Student: The target is a DUF4174 domain-containing protein from a Rhodospirillales bacterium: MLWITGLLGILITSPLIGSTEVNLDLMENYLWKNRILLVFSPTQKNPHLLNQRSWISKNRPGFDDRHLLVFEIVNNNVLLRLGVSAVKHNASVLRSQFSVKKDQFRSILIGKDGTIKYDRPIPVDPCYLFGLIDLMPMRRQEIYNNSEFVGCIE

The starting design is a 65-residue minibinder: MSTEEYYEKVKKKAEKKYPDFKRAEELAKKIKKGKATKEEKKEFNRLAKKMPEKVQSYFSWLLNK

This is the structural model for those sequences.
């Protein structure tokens, strides 16, 4: 109880005005529709990026089941690694919005509500990622509504 | 209960509780059809964020079905 009220208070406070809207303009076509994994890397050969790609390629069906788009922001380019979108995005704009320097690797999960759910400078294991998503209230309703559940592949 | 039955109940309750529900649903339908302006998408997101998760789940379902 106290933990929930403390969390809601933090989300309502003035530091969240910019954070609450941090991706609304860029992600306006995805809100309530898709979850998004942003993978920032300084280079195409970054070891964290290569590890992240390997993990994602093993788990494409689980990403699809969770409506996940995967964008890679590498050097000056944005690539849609997984999912479907006609919207073009700019690498420097995304780095600015998420406070990511050009020499940094970052993995960032954005929920369907447009808020950051995970943000670390290391690749995210899909099994951990799916575990986070599958506890979200909106995801639990999706699972209840569907007869199929797609787990992770280790 | 079917998914459609569940969300019909959610919708009926939300219509009574939230004055902005009707406008938000209209905007969600425009977004689904690809006909919403940038301003209309911003308005929808602002309205939906004020509603509880159950109503947000209805809009997510509407947009993805």

Where do they meet?

Tutor: Binder helices 3 and 4 surround the target's loop residue Trp32, with helix 3 reaching Glu28 and Asn29, and helix 4 reaching Pro137 and Met138. Helix 1 meets the target's Gln141 and Asn145. All structures and outcomes here are computed, not measured.

Student: Binder Ser60 hydrogen-bonds to the target's Lys112 and Trp32 backbone, and touches Met138. Would serine 60 to leucine weaken binding?

Tutor: Yes, it is predicted to bind less well. No reliable pose emerges, perhaps because leucine is bulkier and cannot make those hydrogen bonds.

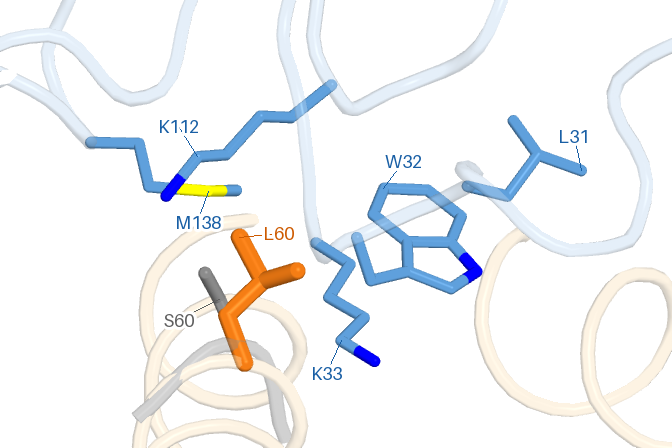
Serine 60 to leucine, overlaid on the parent's pose near Trp32, Lys112 and Met138, with the old side chain gray, the new orange and target residues blue. In every panel, a dashed line is a polar contact in that particular model; some don't hold up in repeat predictions, and the text doesn't count them.

Student: Binder Lys49 rests against Trp32. Is lysine 49 to glutamine bad news?

Tutor: No, predicted binding improves greatly, and this becomes the parent sequence. Gln49 keeps that contact and hydrogen-bonds to the target's Asp113 backbone. A neutral amide may fit better here, though contacts also shift elsewhere.

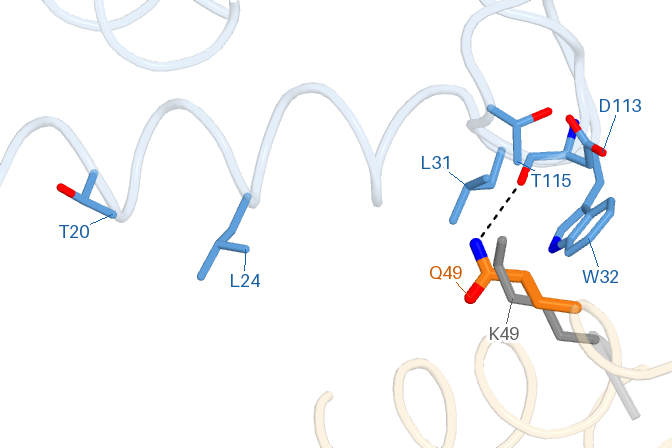
Lysine 49 to glutamine, with the target's Trp32 and Asp113.

Student: Binder Gln56 also lies against Trp32. Does glutamine 56 to glycine at least match the parent sequence?

Tutor: Yes, it is predicted to surpass it, and is carried forward. Gly56 only grazes Trp32 and Met138, but binder Lys38 and Lys41 regain contacts with Glu28 and Asn29 that the previous replacement had cost. Removing the side chain may let the helices settle differently.

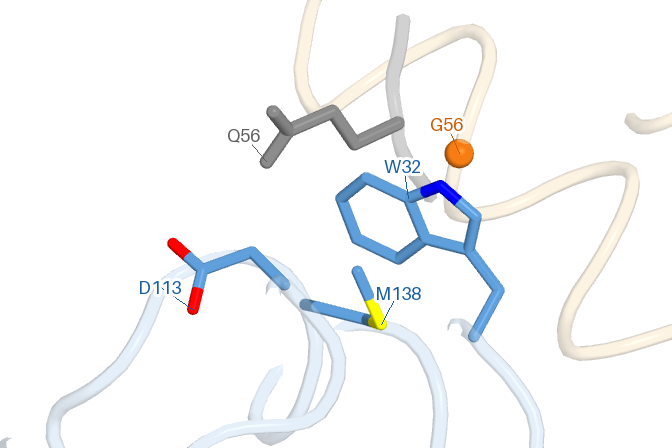
Glutamine 56 to glycine, with the target's Trp32 and Met138.

Student: Binder Tyr6 packs against Gln141. Would tyrosine 6 to phenylalanine make binding worse or better?

Tutor: Neither, in the prediction, so tyrosine stays. Phenylalanine makes the same contact, suggesting the hydroxyl is dispensable.

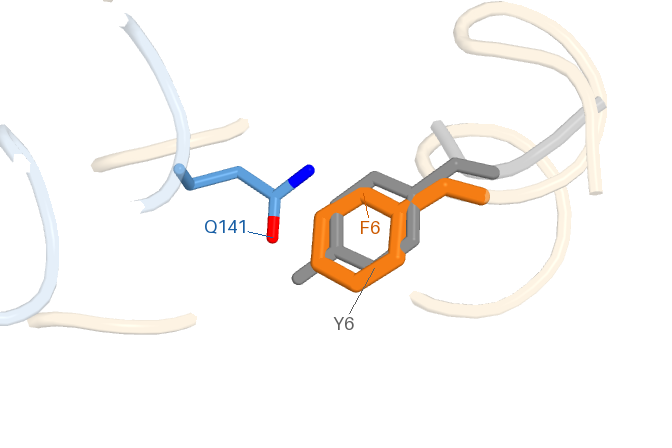
Tyrosine 6 to phenylalanine, with the target's Gln141.

Student: Binder Ser57 touches Met138. Briefly: serine 57 to tyrosine?

Tutor: It sharply impairs predicted binding. Tyr57 reaches Pro137, Met138 and Gln141 and hydrogen-bonds to the Met138 backbone, while binder Glu53 loses its hold on Met138. The new contacts apparently cannot replace the arrangement serine allows.

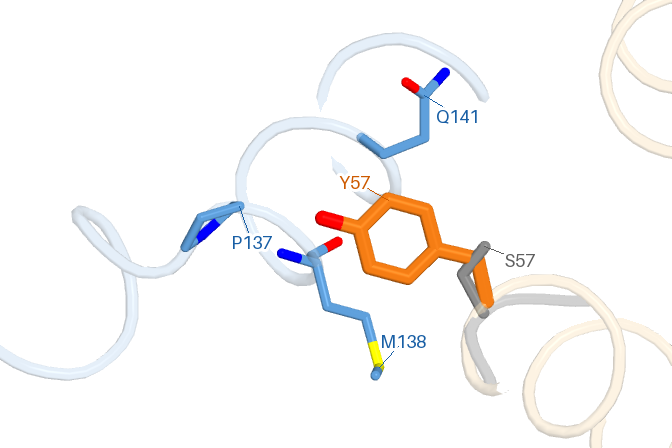
Serine 57 to tyrosine, with the target's Pro137, Met138 and Gln141.

Student: Binder Lys41 hydrogen-bonds to Asn29. Would the lysine 41 to alanine variant bind less well?

Tutor: Yes, far less well by prediction, with no dependable pose. Alanine cannot make that bond, which may help position helix 3 in this parent sequence.

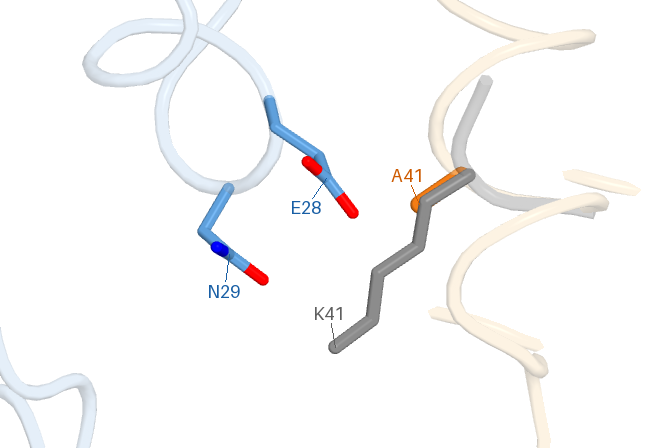
Lysine 41 to alanine, overlaid on the parent's pose near the target's Glu28 and Asn29.

Student: Binder Gly56 only brushes Trp32 and Met138. Is glycine 56 to serine bad news?

Tutor: Yes, computed binding drops steeply. Ser56 presses on Trp32, while the binder's contacts with Glu28 and Asn29 and its hydrogen bond to Asn145 disappear. Since glycine beats both serine and glutamine, even a small side chain may disturb the seating.

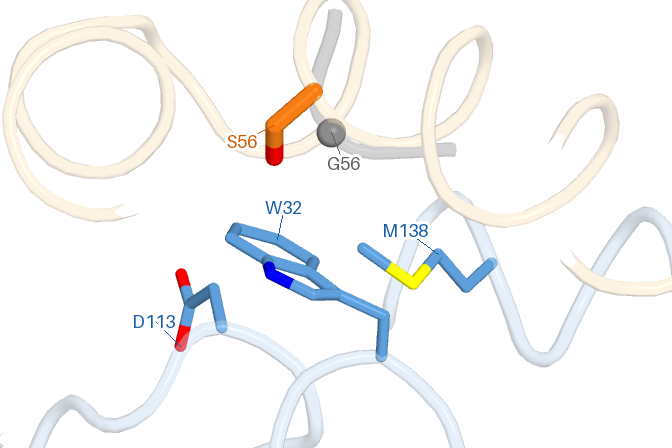
Glycine 56 to serine near the target's Trp32 and Met138, with the parent overlaid on the new pose.

Student: Binder Tyr7 hydrogen-bonds to Asn145. Does tyrosine 7 to phenylalanine hold up against the parent sequence?

Tutor: No, it is predicted to fall far short. Phe7 scarcely reaches Asn145. Unlike its neighbour at position 6, this tyrosine seems to need its hydroxyl.

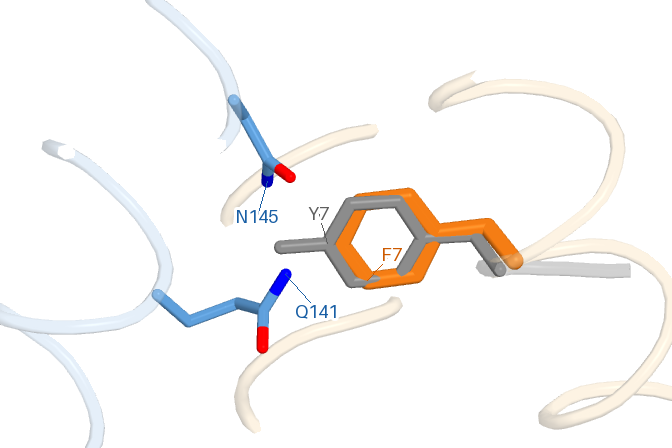
Tyrosine 7 to phenylalanine, with the target's Gln141 and Asn145.

Student: Binder Asn64 hydrogen-bonds to the target's Lys33 backbone and touches His67. Would asparagine 64 to serine be worse or better?

Tutor: Much worse, as modelled. Ser64 keeps no lasting contact with the target. It is polar too, but probably too short to span the gap.

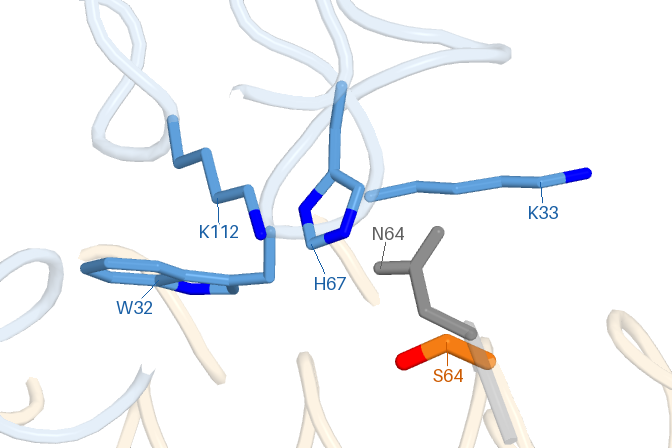
Asparagine 64 to serine, with the target's Lys33 and His67.

Student: Back to binder Ser57, against Met138. What does serine 57 to alanine do?

Tutor: It greatly impairs predicted binding. Ala57 still touches Met138, so the contacts do not explain the loss. Serine's hydroxyl may matter, since smallness alone is not enough.

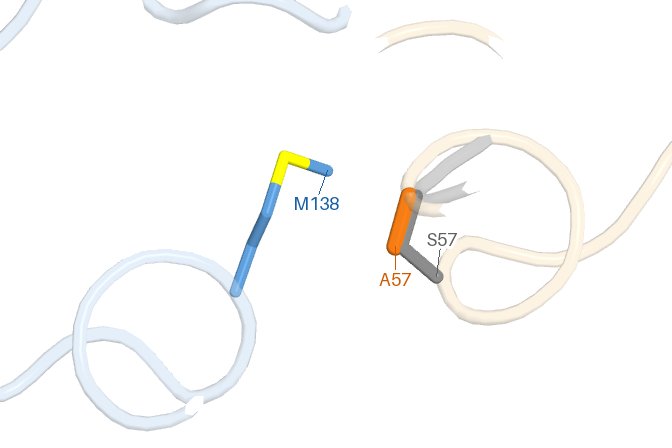
Serine 57 to alanine, with the target's Met138.

Student: At that same Met138 contact, would serine 57 to methionine bind less well?

Tutor: Yes, the predicted loss is large. Met57 touches Pro137 as well as Met138, but as with tyrosine, covering more surface does not seem to substitute for serine.

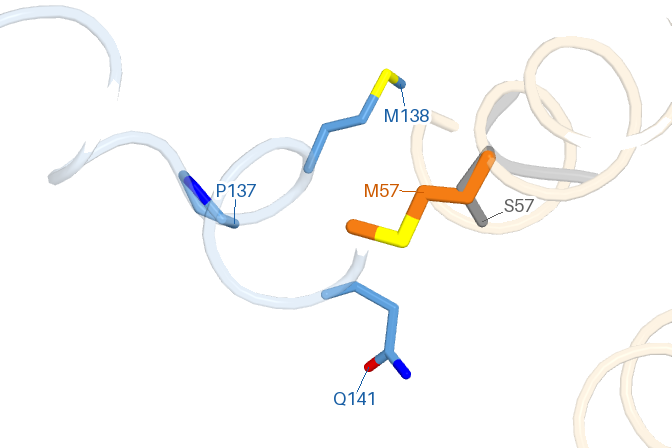
Serine 57 to methionine, with the target's Pro137, Met138 and Gln141.

Student: Binder Asn45 hydrogen-bonds to the Met27 backbone and touches Leu31. Is asparagine 45 to valine bad news?

Tutor: No, it brings a large predicted gain and becomes the parent sequence. Val45 nestles against the target's Leu24, Met27, Glu28 and Leu31, a mostly nonpolar patch that probably suits it better than an amide. Binder Lys38 now forms a salt bridge with Glu28 and Gln49 touches Met27, although Lys41 loses its bond to Asn29.

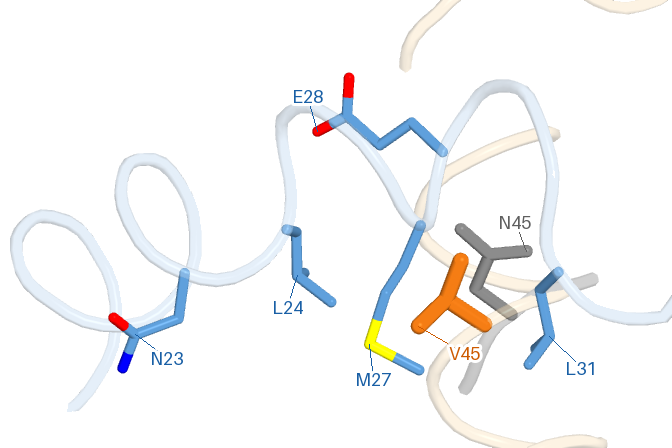
Asparagine 45 to valine, with the target's Leu24, Met27, Glu28 and Leu31.

Student: Given that salt bridge from binder Lys38 to Glu28, does lysine 38 to methionine match the parent sequence?

Tutor: No, its predicted binding falls well short. Met38 hardly meets Glu28. Methionine is similarly long but uncharged, so the positive charge is probably what counts.

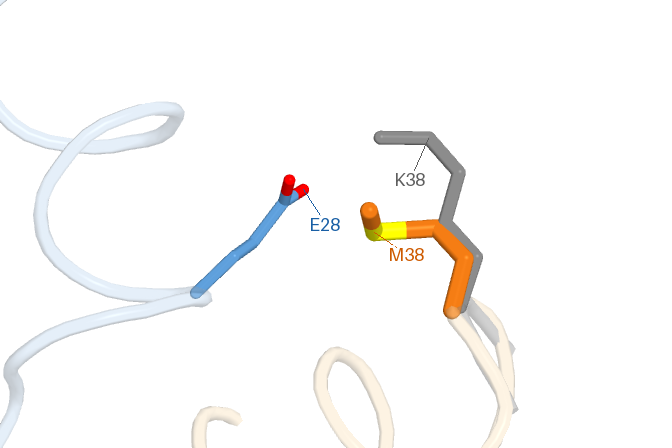
Lysine 38 to methionine, with the target's Glu28.

Student: The backbone of binder Ala48 hydrogen-bonds to Trp32. Would alanine 48 to leucine hurt or help?

Tutor: It is expected to hurt badly. Leu48 packs against Trp32, but that hydrogen bond goes, as do binder Phe44's contact with Trp32 and the Lys38 salt bridge. The extra bulk probably disrupts the close fit around the tryptophan.

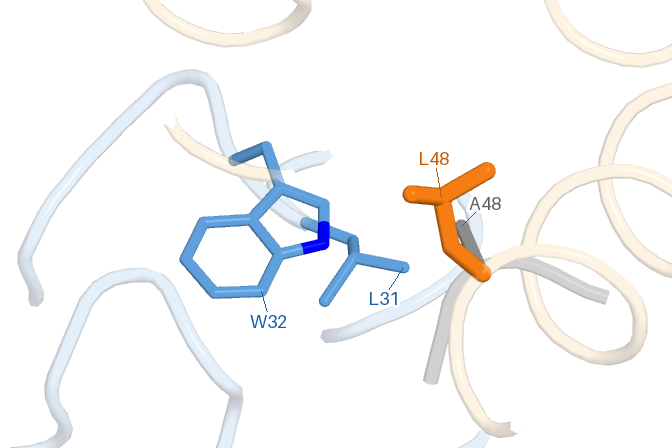
Alanine 48 to leucine, with the target's Leu31 and Trp32.

Student: Binder Phe59 leans on Trp32. Briefly: phenylalanine 59 to asparagine?

Tutor: Little predicted effect, so phenylalanine stays. Asn59 still touches Trp32, and binder Ser60 now packs against it too. An aromatic ring seems unnecessary here.

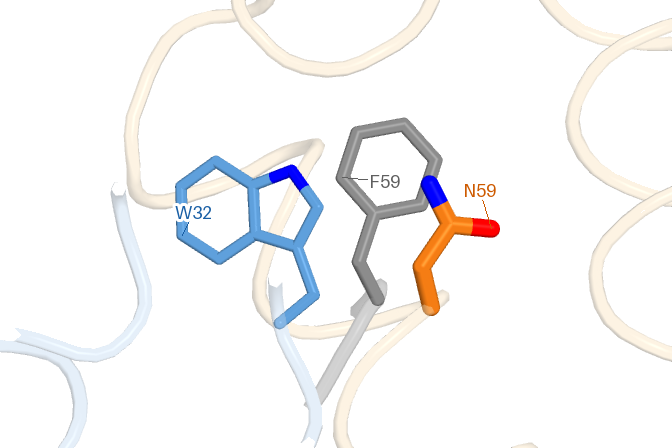
Phenylalanine 59 to asparagine, with the target's Trp32.

Student: Binder Lys42 lies against Glu28. Would lysine 42 to glutamine weaken binding?

Tutor: No, it is predicted to bind about as well, and the parent sequence stands. Gln42 hydrogen-bonds to Glu28, which may offset losing the charge.

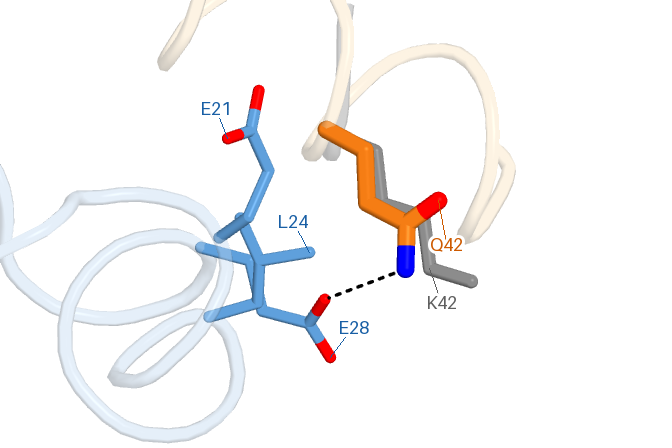
Lysine 42 to glutamine, with the target's Glu28.

Student: Binder Ser57 still sits against Met138. Is serine 57 to aspartate bad news?

Tutor: Yes, predicted binding is far worse, and no trustworthy pose appears. A charge beside nonpolar Met138 may be costly. Taken together, the replacements here suggest a need for something small, polar and neutral.

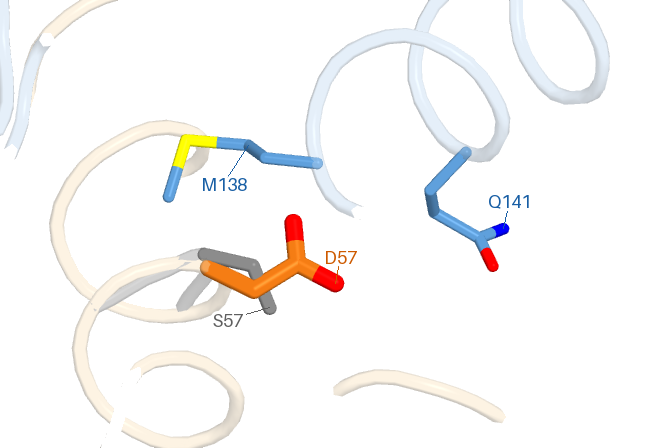
Serine 57 to aspartate, with the target's Met138 and Gln141.

Student: Which design comes out best overall?

Tutor: The one combining lysine 49 to glutamine, glutamine 56 to glycine and asparagine 45 to valine. It has a confidently modelled interface and is predicted to bind far better than the start: MSTEEYYEKVKKKAEKKYPDFKRAEELAKKIKKGKATKEEKKEFVRLAQKMPEKVGSYFSWLLNK

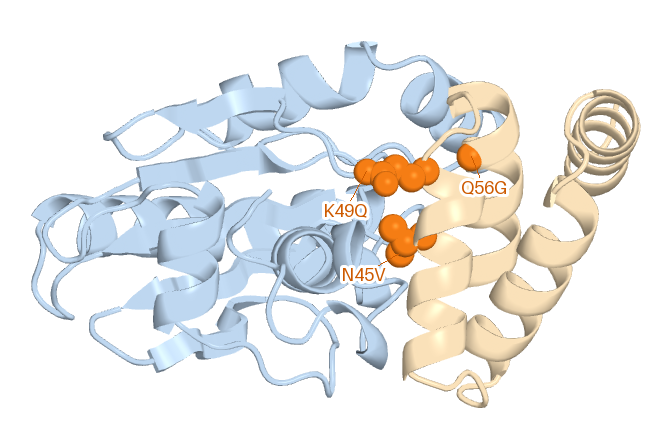
The final complex, with the target pale blue, the binder pale orange and side chains that differ from the start as orange spheres.

Student: So what does this target want from a binder?

Tutor: The predictions favor a close fit around the target's Trp32, with alanine at binder position 48, glycine at 56 and glutamine rather than lysine at 49. They favor nonpolar valine at 45 against Leu24, Met27 and Leu31, and serine at 57 beside Met138.

They also favor polar groups that reach their target partners: binder Lys38 to Glu28, Tyr7 to Asn145, Ser60 to Lys112 and the Trp32 backbone, and Asn64 to the Lys33 backbone. Binder Lys41 matters before Val45 arrives, but its role afterwards is untested. Positions 6, 42 and 59 each tolerate the one replacement tried.

The predictions argue against adding bulk at 48, 56, 57 or 60, stripping those polar groups, or assuming that more contact means a better binder.